Reading side-chain replacements in a minibinder against a ChrR-like cupin

The target is a ChrR-like cupin domain-containing protein from Pseudomonadota. The binding site combines a sheet surface, largely hydrophobic and bordered by charged residues, with a helix near the C-terminus.

Target sequence: MNAAVMEQQPVLKVAAGMASQQDWFQCDDTFSMKVLSVDEARFSVEVLFKIKAGYRSGKHKHTCETHVYVVQGKVKNHTIGCTFGVGDYCYQPDDDIHDEEFLEDTIVYASYRGHKDTLVEFYDDDGKVCREFKVADFTAALQS

Starting minibinder, 77 residues: VFEEDFEDFSLDEVDEALARIEDKVRGFPAARRALERVRRDVRRRLGGNFPQLSTRSRQRFSLLYKFFSSDDPFPPV

Computed backbone of the complex, before any changes:
């Protein structure tokens, strides 16, 4: 009887299977994501981002350790003055603040190793947090 | 803006919020499907507030509002 057990525990949603068989969740004309795995109990997310050339992310902070691998394209981190292309790995420690520009149509793999619901904070021109991404946002984007 | 920020929304307010973003969402099939699922959950109920929606509906609403109530792009990389 799995129903009674499931009612007493958080439902863990994990995207399994072939990424090529899942649709992109397109968020606007230039930004899409494909959620690969979500472990809500561990605040962990594995996701692909697809971003058109010309996007500028704006100042944001990773509120968790994040691992990024460039699958396709080219990204400039304006905060440290580095450019990452295909095959490059970028480690973003907890509390890392940066601002990125996508120089080409880019696909990155990102792995968030969270310790709380919030994974990323965005700031407005006054330095106030104006947007956040949480684990639940990636769960919501799962195509199931 | 998060699920806690919507805790006091009536389901009518949720439906109004969905209507405000619907034109932007219509051009994005995955988002449109998410919106339709939330709207179905909202409209089969006889009043109530945001917390009465299913967990998935609350999560979908929050995501949709983040991306489609503003014109600013913000990839979380």
């Amino acid at each position: 009887m799995n129903a009674a057990v499931m009612e007493q525990q958080p439902v863990l949603k994990v995207a399994a299977g072939m990424a090529s068989q899942q649709d992109w969740f397109q968020c606007d004309d230039t930004f899409s994501m494909k959620v690969l795995s979500v472990d809500e109990a561990r605040f962990s997310v594995e996701v692909l981002f697809k971003i058109k050339a010309g996007y500028r992310s704006g100042k944001h902070k990773h509120t968790c350790e994040t691992h990024v691998y460039v699958v396709q394209g080219k990204v400039k981190n304006h905060t440290i003055g580095c450019t990452f292309g295909v095959g490059d790995y970028c480690y973003q420690p907890d509390d890392d603040i940066h601002d990125e520009e996508f120089l080409e149509d880019t696909i990155v793999y990102a792995s968030y190793r969270g310790h709380k619901d919030t994974l990323v904070e965005f700031y407005d021109d006054d330095g106030k947090v104006c947007r956040e991404f949480k684990v639940a946002d990636f769960t919501a984007a799962l195509q199931s | 803006v998060f699920e806690e920020d919507f805790e006091d929304f009536s389901l009518d307010e949720v439906d109004e919020a969905l209507a405000r973003i619907e034109d932007k969402v219509r051009g994005f099939p995955a988002a449109r499907r998410a919106l339709e699922r939330v709207r179905r959950d909202v409209r089969r109920r006889l009043g109530g507030n945001f917390p009465q929606l299913s967990t998935r509906s609350r999560q979908r609403f929050s995501l949709l509002y983040k991306f489609f109530s503003s014109d600013d792009p913000f990839p979380p990389v």

The binder's third helix lays L63 and F67 on a patch that includes target F25, M33 and F133, while its tail runs from target R131 towards F49 and H60. All structures and outcomes here come from computation, with nothing measured. Replacements always refer to the binder, and each mutant is compared with the template, the best design so far.

Mutant 1. In the F74H mutant, the interaction with the target is predicted to be preserved. Binder F74, in the tail, lies against target F122, R131 and F133. The smaller, more polar histidine keeps the first two and loses F133, while binder K66 picks up that contact, which may compensate. The starting design remains the template.

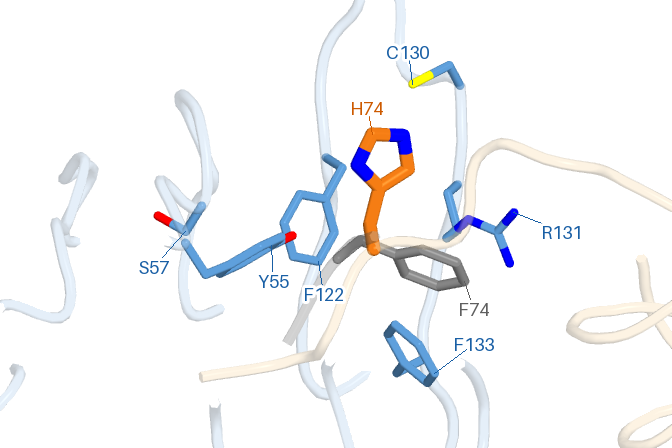
F74H near target F122, R131 and F133, with the old side chain gray, the new one orange and target residues blue. Dashes in these pictures mark polar contacts in a single prediction; the text follows the consensus of the predictions, so the two can differ.

Mutant 2. A34D with P76R: a far worse binder, by prediction. A34, in the second helix, only grazes target F25, whereas P76 in the tail rests on target F31 and F133. No reliable bound structure emerges. Both replacements bring charge to aromatic surfaces, a plausible cost, but we cannot separate their effects. Neither is kept.

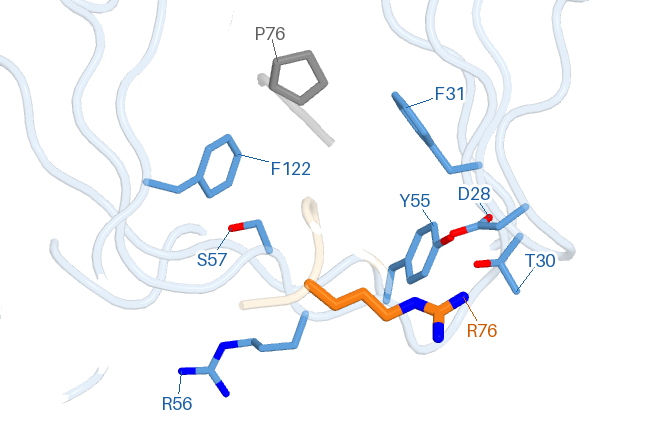
P76R, laid onto the template's pose, with target T30, F31, Y55 and F122.

Mutant 3. With S70T and D72E, the predicted affinity for the target rises. Both sit in the loop after the third helix. Threonine, like serine, only brushes target R131. Glutamate keeps the backbone hydrogen bond to R131 and, being one carbon longer than aspartate, also reaches it in a salt bridge. That may help, though neither replacement is tested alone. This mutant becomes the template.

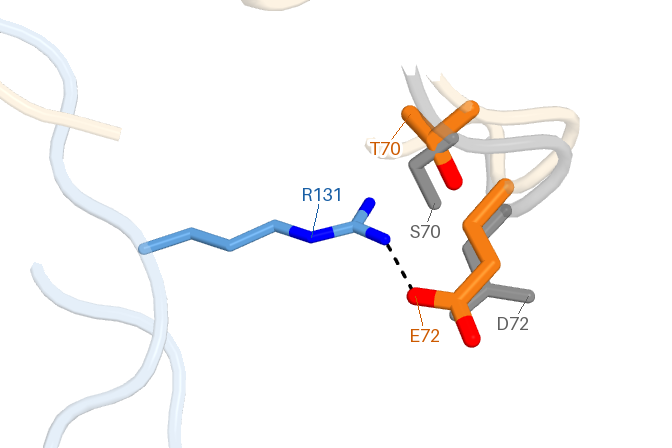
D72E and S70T beside target R131.

Mutant 4. On this template, F74H weakens the computed affinity. Histidine again loses target F133. This time a backbone hydrogen bond from position 74 to target Y55 also goes, as does the salt bridge between binder E72 and target R131. The losses together may explain the difference from mutant 1. F74 stays.

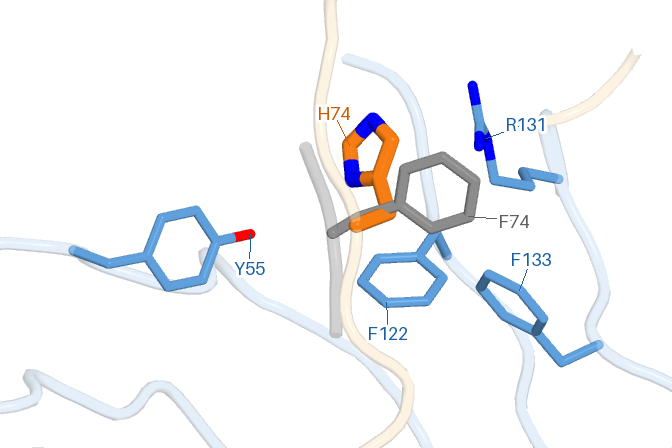
F74H among target Y55, F122, R131 and F133.

Mutant 5. The modelled interface for E3D is likely about as good as the template's. E3, near the binder's N-terminus, has no consistent partner, and aspartate lies near the like charge of target E132. The E72 salt bridge and some tail packing vanish without evident cost, so we should be wary of crediting that bridge for mutant 3. The template is unchanged.

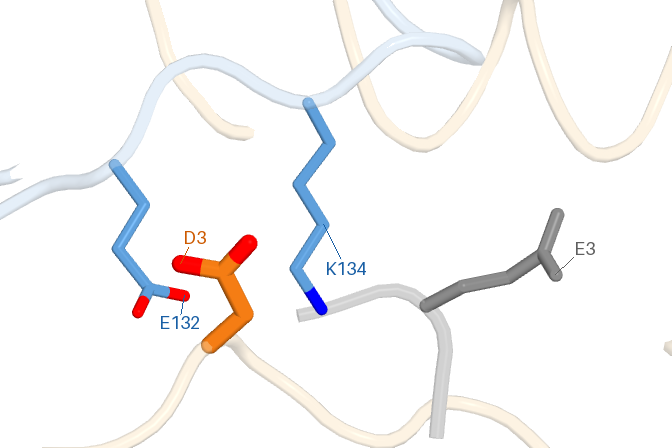
E3D near target E132 and K134, with the old binder laid onto the new pose.

Mutant 6. In the mutant carrying R60E, L63F and P75I, the binder's predicted hold on the target is far weaker. In the template's third helix, R60 touches target A140, and L63 nestles among target F25, M33, D137, A140 and A141. P75 in the tail meets target F31, I51 and Y55. The mutant cannot be placed with confidence and is dropped. Crowding at 63 is one possible cause, confounded by the other changes.

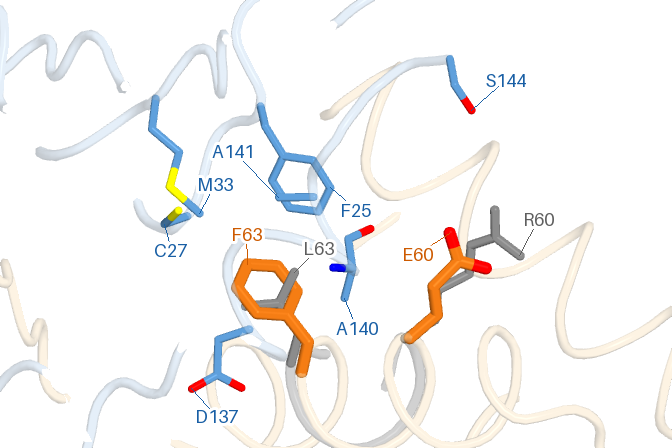
L63F and R60E with target F25, M33, D137, A140 and A141.

Mutant 7. In the L63Y mutant, the modelled interaction is greatly weakened. This single replacement is enough to leave no trustworthy binding mode. Leucine fits between the target's sheet and helix, and a rigid ring tipped with a hydroxyl is probably too large for that space. The same reasoning would fit phenylalanine in mutant 6. L63 stays.

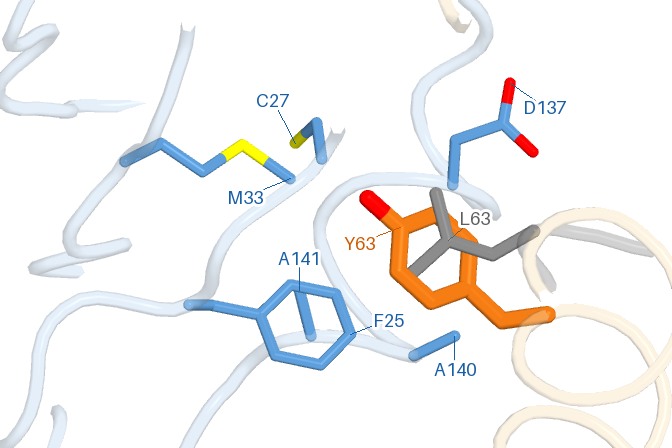
L63Y among target F25, C27, M33, D137, A140 and A141.

Mutant 8. F28Y, Q59R and P75Y together: a far better binder, as computed. Binder Y28, in the loop before the second helix, keeps its packing on target Q26 and D28 and adds a hydrogen bond to D29. R59, on the third helix, retains the helix contacts of glutamine and forms a salt bridge with target E40. Y75 gives up target I51, keeps F31 and Y55, and gains T30 and D28, hydrogen bonding to the latter. Each new side chain offers a donor to an acidic group, a plausible reason for the gain, but the credit is shared. All three enter the template.

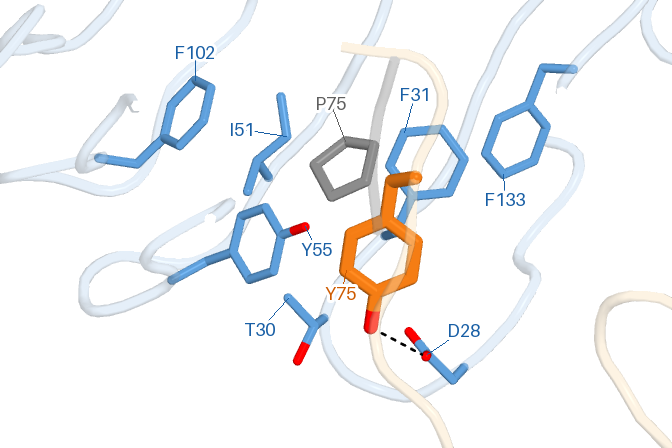
P75Y with target D28, T30, F31, I51 and Y55.

Mutant 9. With F74H in this background, the predicted affinity stays about where it was. Histidine holds on to target F122 and R131 but loses C130 and F133. Since F133 is lost in all three histidine mutants and only one fares worse, that contact alone does not seem decisive. The template keeps F74.

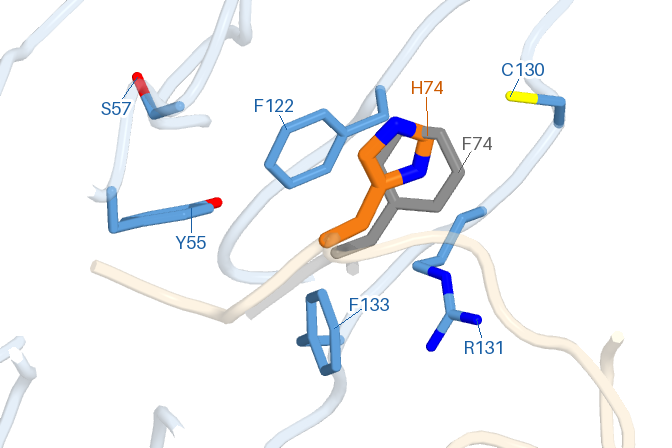
F74H with target F122, C130, R131 and F133.

Mutant 10. R60F improves the predicted affinity for the target. In the template, binder R60 only skims the end of the target helix. Phenylalanine settles against target A140, Q143 and S144, while binder F2 shifts from target K134 to V129 and C130. A flat ring probably covers this uncharged surface better than a flexible, charged chain. Here the gain belongs to one replacement, and it joins the template.

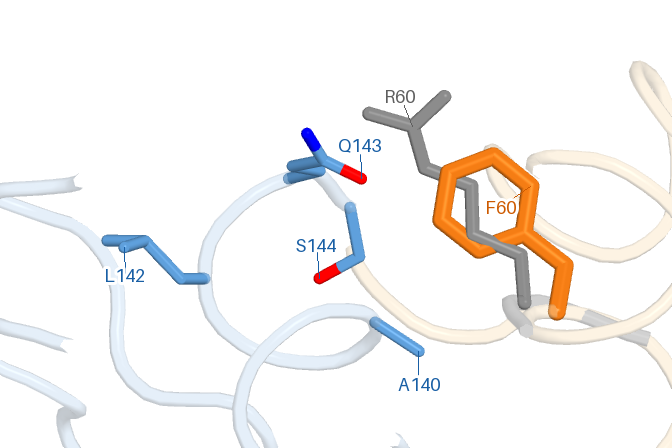
R60F beside target A140, L142, Q143 and S144.

Mutant 11. The modelled interface for F60R, F67E and Y75W is likely far worse than the template's. No dependable complex is obtained. F60R undoes the preceding gain, and tryptophan lacks the hydroxyl that Y75 offers target D28. F67E puts a carboxylate where a ring sat among target F25, C27, F31, M33 and F133. Burying that charge is the chief suspect, though it is not isolated. All three are discarded.

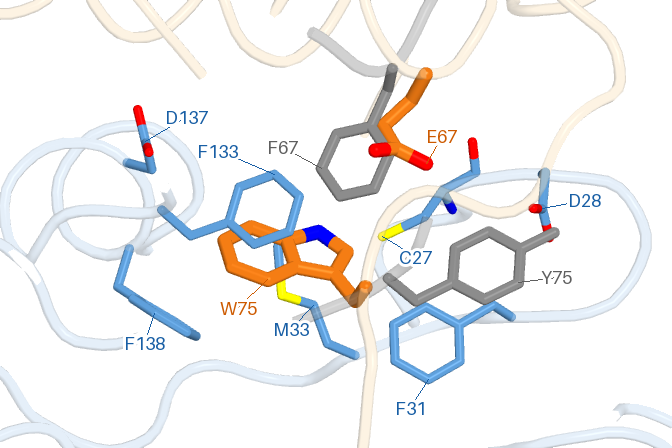
Y75W and F67E with target C27, D28, F31, M33 and F133.

Mutant 12. In the mutant with F2W, A31G and F74W, the binder's hold is predicted to be weaker. At the N-terminus, W2 loses phenylalanine's contacts with target V129, C130 and E132 and merely grazes K134. Glycine removes the methyl group resting on target F25 and may loosen the binder's second helix. W74 keeps all the partners of F74, so the contacts point more towards the other two replacements. The template stands.

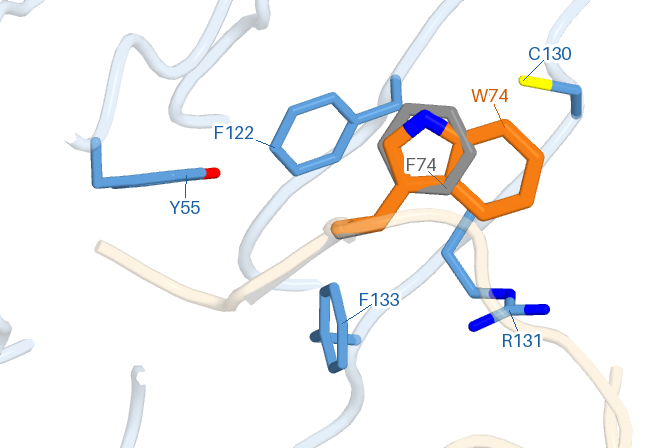
F74W among target Y55, F122, C130, R131 and F133.

Mutant 13. With L63I, F68L and F74K, the predicted interaction is much weakened. Isoleucine, branched close to the backbone, loses target A141, while L68 on the same helix still touches target C27. K74 gains a hydrogen bond to the backbone of target S57 but loses C130 and F133, and brings a positive charge near R131. Histidine shed those same contacts harmlessly in mutant 9, so the charge or the other replacements may matter more. None is retained.

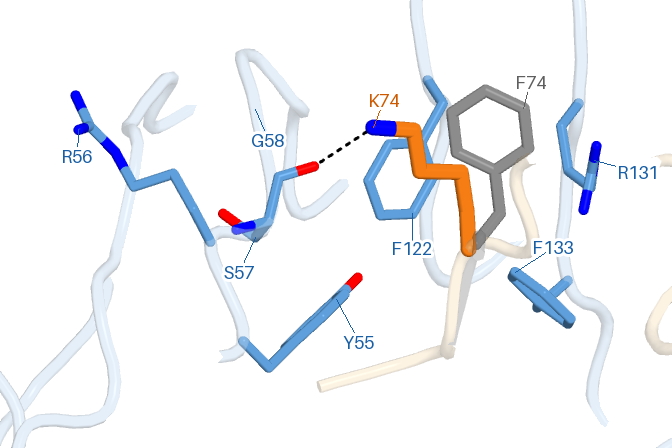
F74K with target Y55, S57, F122, R131 and F133.

Mutant 14. P76Y: a much worse binder, according to the prediction. Binder P76 sits among target F31, F49, F133 and F138. Tyrosine trades F31 for M33 and V120 and keeps the backbone hydrogen bond to target Y112. Elsewhere, binder F67 loses target F25, and P73 loses its bond to target Y55. The local contacts hardly explain so large a drop. Perhaps compact, rigid proline sets the tail's shape, which would also fit mutant 2. P76 stays.

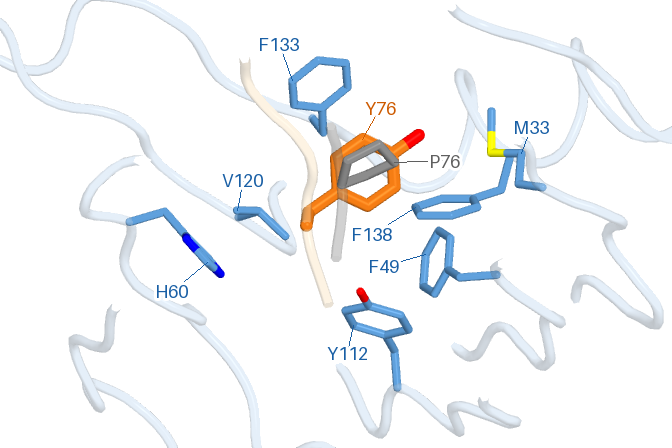
P76Y among target M33, F49, Y112, V120, F133 and F138.

Mutant 15. With A34H and P73V, the computed affinity falls. Histidine gains packing on target F25 and a hydrogen bond to the backbone of A140, which alanine lacked. However, V73 in the tail loses proline's backbone hydrogen bond to target Y55, and binder R33 loses its salt bridge with target D23. The losses apparently outweigh the gains, though either replacement could be responsible. We keep the template.

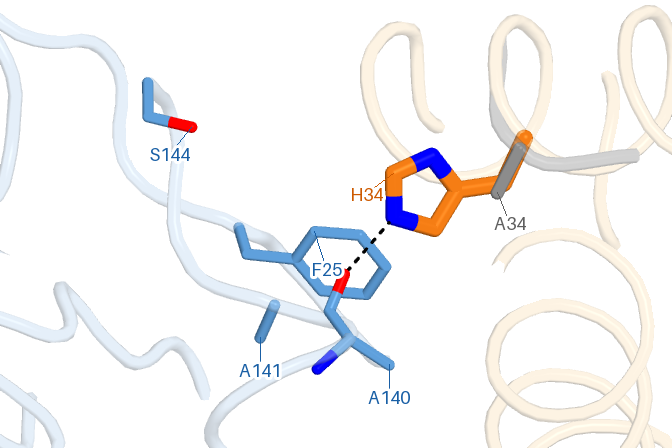
A34H near target F25, A140, A141 and S144.

Mutant 16. Y28K with F68S weakens the predicted affinity. Lysine converts the hydrogen bond with target D29 into a salt bridge but loses C27. Serine also lets go of target C27, and binder F67 loses target F25 and M33. An exposed ion pair seems a poor exchange for the cover of two rings, although their separate roles are unknown. Neither replacement is carried forward.

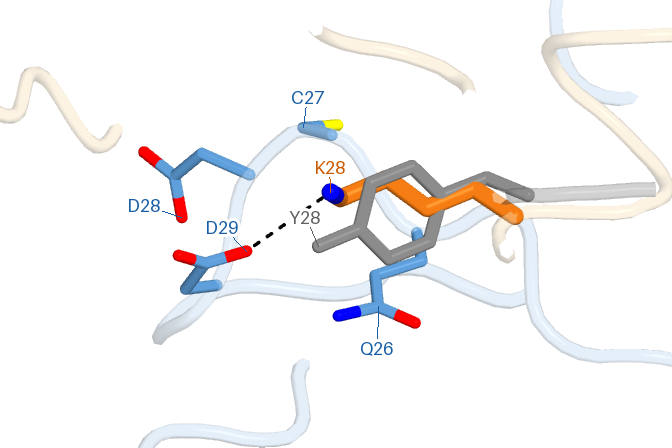
Y28K beside target Q26, C27, D28 and D29.

The best design overall is mutant 10, which carries F28Y, Q59R, R60F, S70T, D72E and P75Y. It is predicted to bind far better than the start, and its interface is modelled with confidence.

Final sequence: VFEEDFEDFSLDEVDEALARIEDKVRGYPAARRALERVRRDVRRRLGGNFPQLSTRSRRFFSLLYKFFSTDEPFYPV

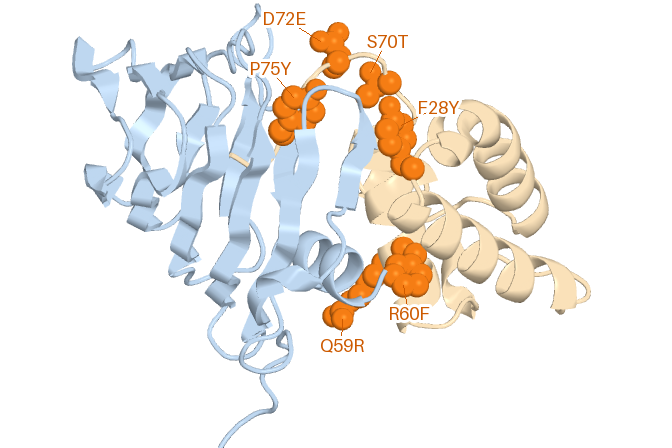
The whole final complex, with the target pale blue, the binder pale orange and side chains that differ from the start as orange spheres.

What does this target want? The predictions favor a closely fitted hydrophobic centre: leucine at binder 63 between target F25 and A140, phenylalanine at 67 over target F31, M33 and F133, and proline at 76 in the neighbouring aromatic pocket. The tail's backbone adds hydrogen bonds to target Y55, Y112, H60 and H62. Phenylalanine at 60 suits the end of the target helix. Position 74 is more forgiving, though nothing tried there improves on phenylalanine.

At the rim, the predictions favor donors for the target's acids, supported as a group: tyrosines at binder 28 and 75 facing target D29 and D28, and arginine at 59 facing target E40. T70 and E72 help as a pair, for uncertain reasons. The clearest things to avoid are tyrosines at 63 and 76, each very costly alone. Combined mutants also argue against putting charge at 67, 74 or 76, and against stripping the rings that cover target C27.